# Mutations in a minibinder against a lipocalin-like protein

The target was a lipocalin-like domain-containing protein from Marinilabiliaceae.

Target sequence: MENVNGFWRFNEEFDYGRKVGEVRLFQDGEDISGILVFKEWDENEEFIMVRCHLEGSLKGNKLEFKDLKTKLLLGKEGDEYLPESREGVINELGQIVGSTIDAEGVSGIFVMERYK

Starting binder sequence: MLEVTMKLGDHTRTIRIPVDDSLKVPRFPRKEDGIVTVNLFLDNGDSYTIILTKDGDVIIESNVSLDNVEVIVN

Backbone model:
Amino acid sequence: MENVNGFWRFNEEFDYGRKVGEVRLFQDGEDISGILVFKEWDENEEFIMVRCHLEGSLKGNKLEFKDLKTKLLLGKEGDEYLPESREGVINELGQIVGSTIDAEGVSGIFVMERYK
Amino acid sequence: MLEVTMKLGDHTRTIRIPVDDSLKVPRFPRKEDGIVTVNLFLDNGDSYTIILTKDGDVIIESNVSLDNVEVIVN
């Protein structure tokens, strides 16, 4: 069984910006939960900070998870963050690489890497 | 007792979290974009995100109660 429990660096690229952050994943068999914290920049170099609770599953090397409880920690009035889903695979380097999915389809590509 | 000291410009803040000394506490401090951010992910599953802004404000979010967390202005 693959083991994803632990601390991960998080990076995501999408058309209008990027996210950089950290993830703590907890694993109980195939059940995954966690906390994701990131900064997200737009094309104007302004940013928000978001903290999300995660829930998901790990089957084989395929990880699927979604944002549950989201909290905007920093942002301007009117800023918001809508929950997204992610699915990825564990590659030979031990990274988790995949796609971020919103209501309009694939919105971005993410990579998670363990901290050393 | 876990203490986290954060500095940004003229502001110094110390955050005191009353946790068991035996807990492993990986820290991931970031100082970018005019803020300081610290994520604390404790071995027992408790987690804290702490932000010090350039105005000296401290923002703390956690999956557990903050009743016993202290913010000290140095």
């Amino acid at each position: 069984m693959e083991n994803v429990n632990g601390f991960w660096r998080f990076n995501e690229e999408f058309d209008y910006g990027r996210k950089v952050g950290e993830v703590r994943l907890f694993q109980d068999g195939e059940d995954i939960s966690g906390i994701l914290v990131f900064k997200e920049w737009d094309e104007n170099e302004e940013f928000i900070m978001v903290r999300c609770h995660l829930e998901g599953s790990l089957k084989g090397n395929k990880l699927e998870f979604k944002d549950l409880k989201t909290k905007l920690l920093l942002g301007k009035e009117g800023d918001e963050y809508l929950p997204e889903s992610r699915e990825g695979v564990i590659n030979e380097l031990g990274q988790i690489v995949g796609s971020t999915i919103d209501a309009e389809g694939v919105s971005g590509i993410f990579v998670m890497e363990r901290y050393k | 007792m876990l203490e986290v000291t954060m500095k940004l410009g003229d502001h110094t803040r110390t955050i005191r979290i009353p946790v068991d000394d035996s807990l492993k506490v990986p820290r991931f401090p970031r100082k970018e974009d005019g803020i300081v951010t610290v994520n604390l992910f404790l071995d027992n599953g408790d987690s804290y995100t702490i932000i010090l802004t350039k105005d000296g404000d401290v923002i703390i979010e956690s999956n557990v109660s903050l009743d016993n967390v202290e913010v000290i202005v140095n």

All structures and binding outcomes here were computed, and none was measured.

## 1. T49I and I59V

On neighboring binder strands, T49 hydrogen-bonded to target R51 and packed against target L73, while I59 touched target L74. Together, T49I and I59V amounted to a large predicted upgrade in binding. This design replaced the start as the reference, the running best on which later mutations were made.

I49 packed against target V37, R51 and L73, while V59 only grazed L73 and L74. Binder F41 added contacts with target E22 and V37, although binder F28 lost its packing. Isoleucine may have suited this largely nonpolar patch better than threonine, but neither mutation was tested alone.

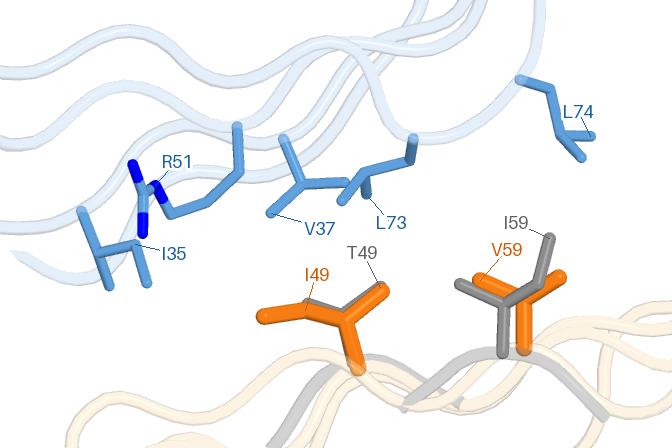
T49I and I59V near target V37, R51, L73 and L74, with old side chains in gray, new ones in orange and target residues in blue. In every panel, a dashed line is a polar contact in that particular model; a bond that most other predictions lack is treated as absent in the text.

## 2. R30E and E61R

Binder loop residue R30 formed a salt bridge with target E22 and lay near the like-charged target R9. Binder strand residue E61 paired with target R51 and K71. Introducing R30E and E61R gave far looser predicted binding.

No reliable binding pose emerged, and the reference was kept. Each reversal replaced a salt bridge with like charges, so either could have been responsible.

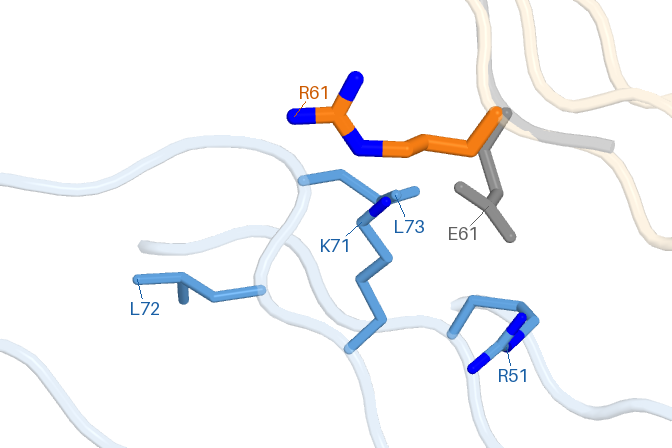
E61R overlaid on the earlier pose, near target R51, K71 and L73.

## 3. G34S

Binder G34 sat in a loop and made no consistent target contact. Under G34S, predicted binding was much worse, and the mutation was set aside.

S34 packed against target F47, but neighboring binder D33 lost its salt bridge to target K39 and its packing on W41 and F47. Replacing the flexible glycine probably reshaped the loop, at a cost that the new contacts did not repay.

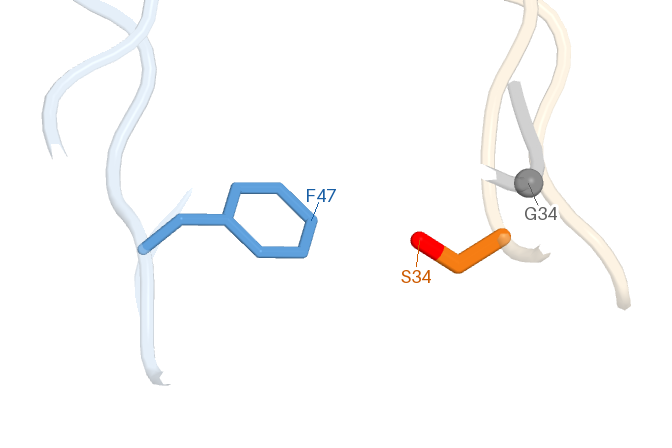
G34S beside target F47.

## 4. D43Y

Binder loop residue D43 formed a salt bridge with target R24. D43Y was a large downgrade in predicted binding and was not retained.

The complex could not be modelled with confidence. Tyrosine removed the negative charge facing the arginine, and the missing ion pair was a likely cause.

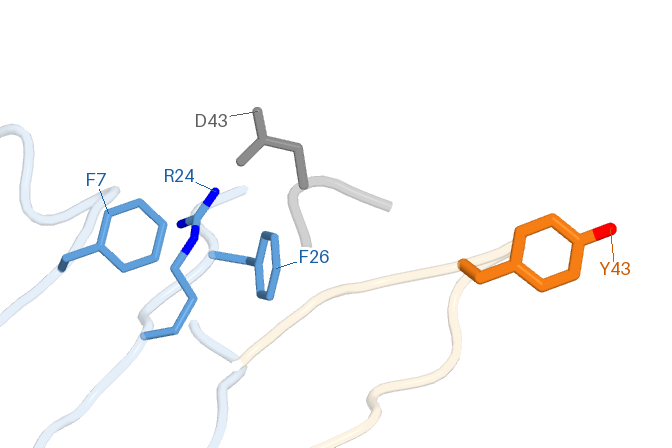
D43Y overlaid on the earlier pose, near target F7, R24 and F26.

## 5. R30Q and D43Y

Binder R30 and D43 formed salt bridges with target E22 and R24, respectively. With R30Q and D43Y introduced, modelled binding became far looser, leaving the reference in place.

The binder had no dependable pose. Both charges were gone, but D43Y had already caused a large loss alone, so the effect of glutamine remained unknown.

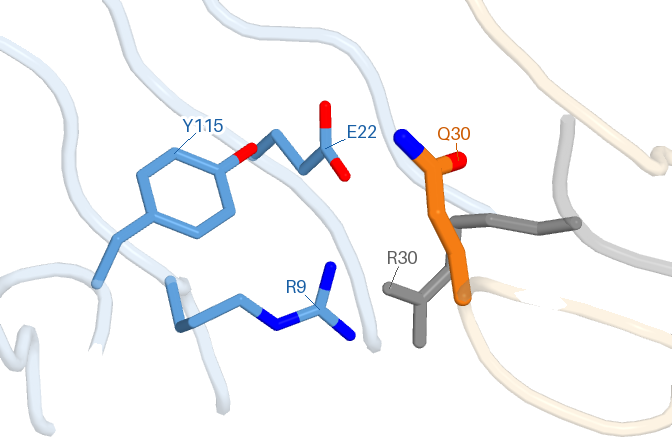
R30Q overlaid on the earlier pose, near target R9, E22 and Y115.

## 6. N39V and I51R

Binder strand residue N39 hydrogen-bonded to target E22 and touched target V37. On the next strand, binder I51 packed against target M49, L73 and L74. Under N39V and I51R, predicted binding was much worse, and both were discarded.

The binder's placement was uncertain. Valine could not supply the side-chain hydrogen bond, and arginine brought a charge to a hydrophobic patch. Either could explain the loss.

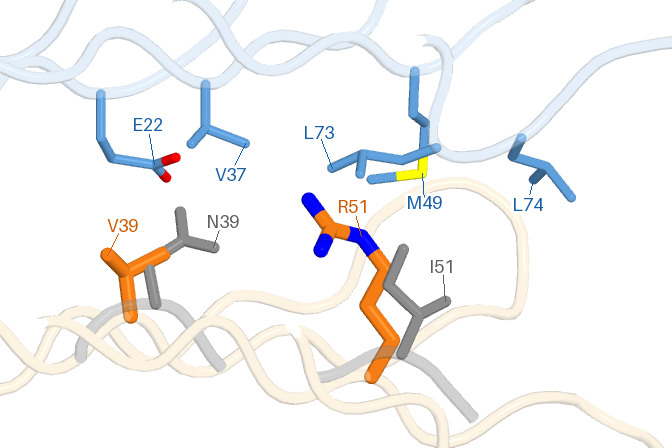
N39V and I51R near target E22, V37, M49, L73 and L74.

## 7. R30D and I49A

Binder R30 paired with target E22, while binder I49 rested on target V37, R51 and L73. R30D with I49A was a major downgrade in computed binding, so the reference stood.

No convincing pose was found. Aspartate may have repelled target E22, and alanine was probably too small to fill the space left by isoleucine.

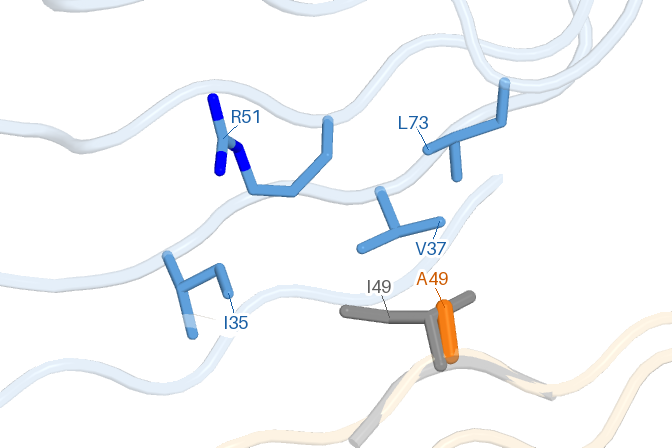
I49A overlaid on the earlier pose, near target V37, R51 and L73.

## 8. P26R

Binder loop residue P26 packed against target F7. Introducing P26R led to looser predicted binding, and proline was kept.

R26 still touched target F7 and added a hydrogen bond to the backbone of target K116. Binder F28 regained its packing, but binder F41 lost target E22 and V37, and binder I35 lost target K39. Without the rigid proline, the binder may have shifted toward loop contacts at the expense of its strand contacts.

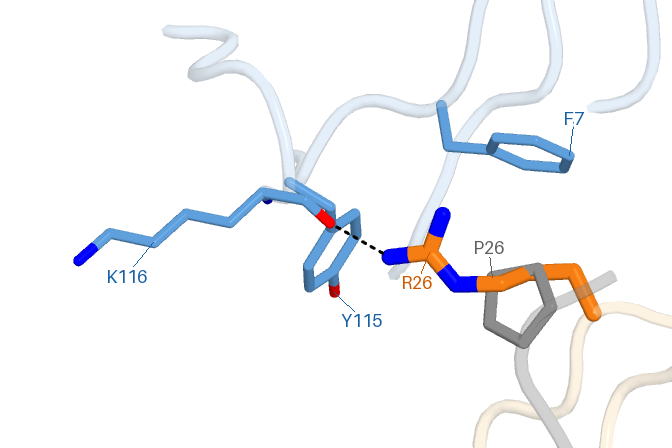
P26R near target F7, Y115 and K116.

## 9. R30Y and D43A

Binder R30 and D43 supplied the countercharges for target E22 and R24. Under R30Y and D43A, modelled binding was far worse, and neither was adopted.

The pose was unreliable. A loss with small alanine as well as bulky tyrosine at binder position 43 was consistent with a need for charge, although R30Y could also have contributed.

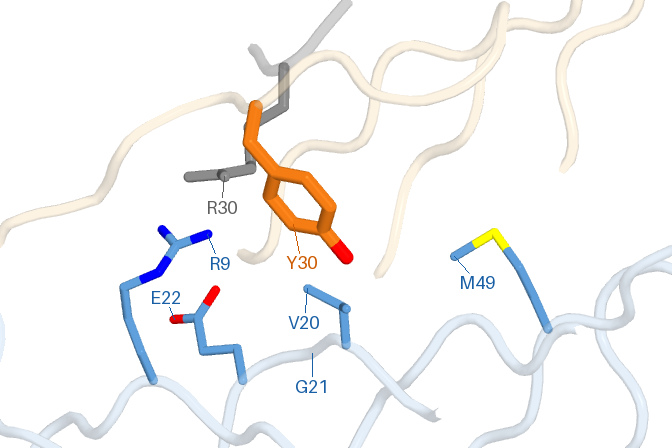
R30Y near target R9, V20, E22 and M49.

## 10. F41Y and D43Y

Binder strand residue F41 packed against target F7, E22, R24, I35 and V37, close to the salt bridge between binder D43 and target R24. F41Y with D43Y represented a large predicted downgrade, and the reference was unchanged.

Y41 hydrogen-bonded to target E22 and kept F7, R24 and I35, but both it and binder N39 lost target V37. Y43 made no lasting contact. The added hydrogen bond apparently could not offset the lost salt bridge and packing.

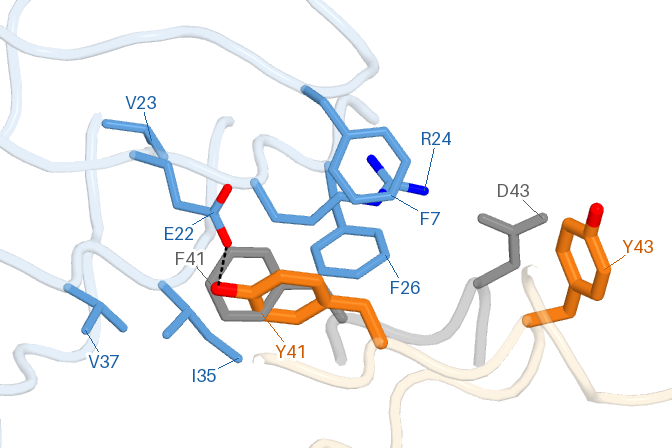
F41Y and D43Y near target F7, E22, R24, I35 and V37.

## 11. D33V and I51V

Binder loop residue D33 paired with target K39 and touched W41 and F47, while binder I51 lay against target M49, L73 and L74. Introducing D33V and I51V produced much looser computed binding, and both were dropped.

No trustworthy pose resulted. One mutation removed the lysine's charged partner and the other shortened a hydrophobic side chain, and their effects could not be separated.

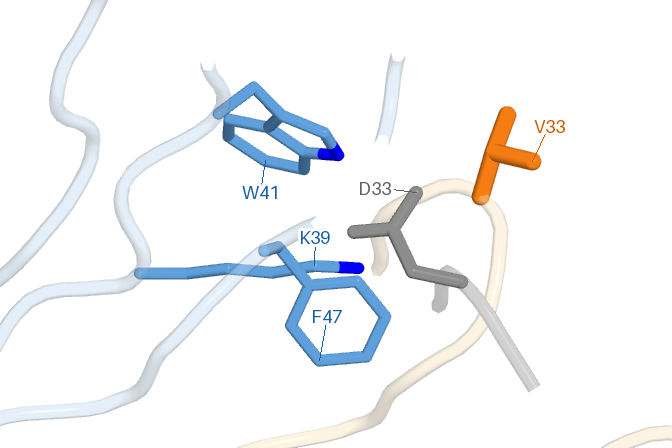
D33V near target K39, W41 and F47.

## 12. E32D and G34S

In the same binder loop, E32 only brushed target K39, and G34 had no stable contact. Under E32D and G34S, predicted binding was better, and this design became the reference.

D32 packed against target K39 and formed a salt bridge with it, while S34 touched target F47. Binder D33 lost the same contacts as in design 3, which differed only at position 32. The shorter aspartate therefore appeared to rescue the serine-containing loop by taking over the salt bridge. E32D was not tested alone.

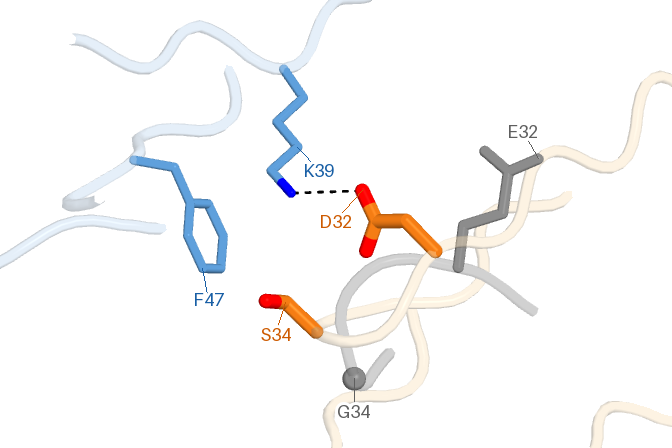
E32D and G34S beside target K39 and F47.

## 13. S34T and G45V

Binder S34 packed against target F47, and binder strand residue G45 lightly touched target F26. S34T with G45V was a steep downgrade in predicted binding, so the reference was retained.

The pose could not be established. Both replacements branch close to the backbone, and either may have crowded the interface or strained the binder's local shape.

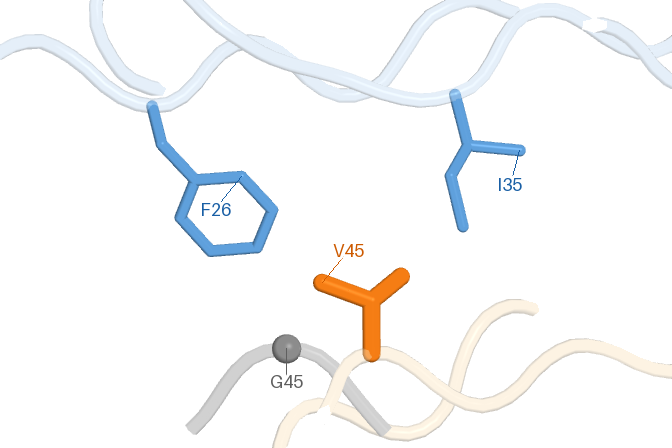
G45V near target F26 and I35.

## 14. D32E and I51V

Binder D32 formed a salt bridge with target K39, and binder I51 contacted target M49, L73 and L74. Once D32E and I51V were introduced, expected binding was far looser, and neither was carried forward.

No reliable pose was obtained. The reversion recreated the loop of design 3, which could itself explain the loss, so the cost of I51V remained unclear.

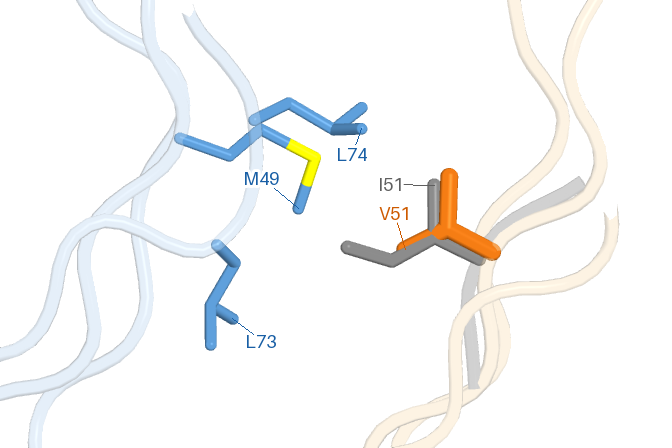
I51V near target M49, L73 and L74.

## 15. I35T

Binder strand residue I35 packed against target K39, F47 and M49. Under I35T, predicted binding was better, and the design became the new reference.

T35 kept the packing on target F47 and M49 and hydrogen-bonded to K39. Binder S34 also gained a hydrogen bond to that lysine, and binder T37 packed against target M49. Threonine probably suited this mixed surface by offering a hydroxyl to the lysine and a methyl group to the nonpolar residues.

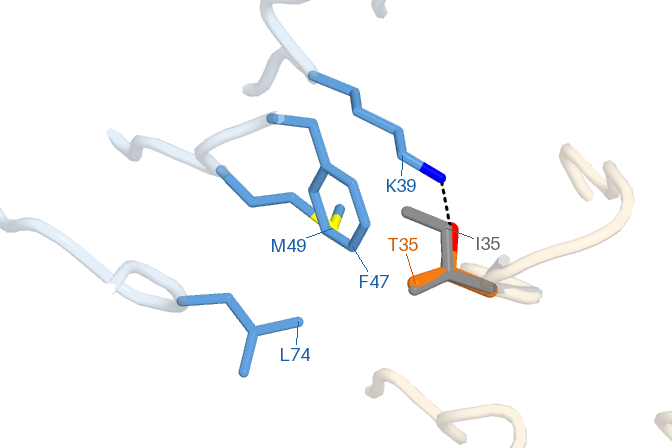
I35T near target K39, F47, M49 and L74.

## 16. F41M and E61D

Binder F41 packed against target F7, R24, I35 and V37. Binder E61 formed salt bridges with target R51 and K71 and packed against K71 and L73. F41M with E61D was a downgrade in predicted binding, and the reference stayed.

M41 exchanged target V37 for F26, while D61 kept both salt bridges but lost its packing on target K71. The salt bridge from binder D43 to target R24 also disappeared. Losing the flat ring or shortening the acid may each have loosened the fit.

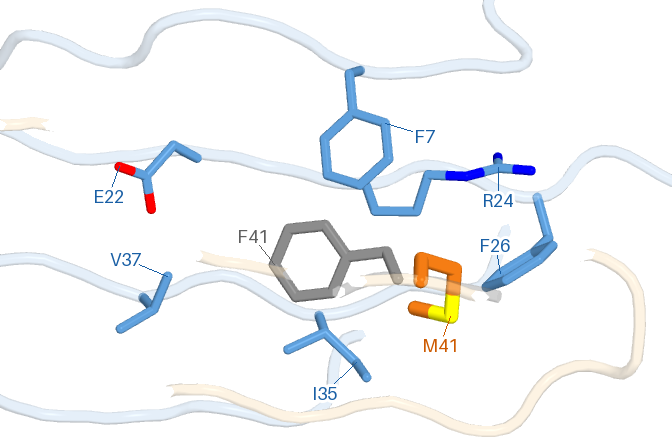
F41M near target F7, R24, F26, I35 and V37.

## What the predictions favored

Design 15 was the best overall, carrying E32D, G34S, I35T, T49I and I59V. Its interface was modelled with confidence, and its predicted binding was far better than that of the start.

Final binder sequence: MLEVTMKLGDHTRTIRIPVDDSLKVPRFPRKDDSTVTVNLFLDNGDSYIIILTKDGDVVIESNVSLDNVEVIVN

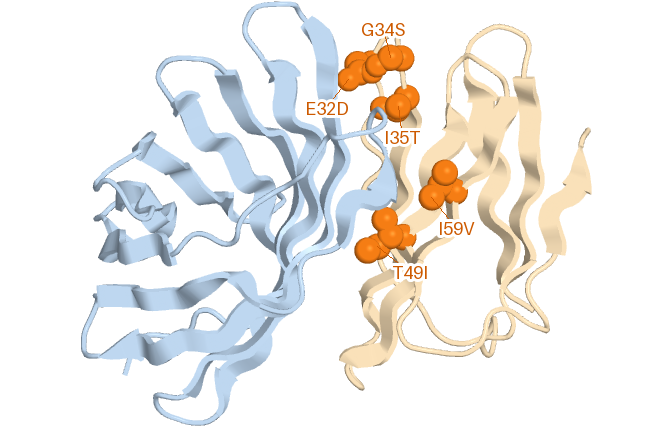
The final complex, with the target in pale blue, the binder in pale orange and side chains that differ from the start as orange spheres.

The predictions favored hydrophobic binder strands over the target's nonpolar surface: F41 against target F7, I35 and V37, I49 against target V37, and I51 against target M49 and L73. Binder P26 and F28 added loop packing on target F7.

Around this core, the favored design matched the target's charges. Binder R30 and N39 engaged target E22, binder D43 paired with target R24, and binder E61 met target R51 and K71. Target K39 was best served by a short acid and two small hydroxyl side chains, binder D32, S34 and T35, with the last two also touching target F47.

The single mutations argued against tyrosine at binder position 43, arginine at 26, and serine at 34 without aspartate at 32. Less directly, the paired mutations disfavored removing or reversing interface charges, shrinking or charging the hydrophobic positions, and adding branched bulk at binder positions 34 and 45.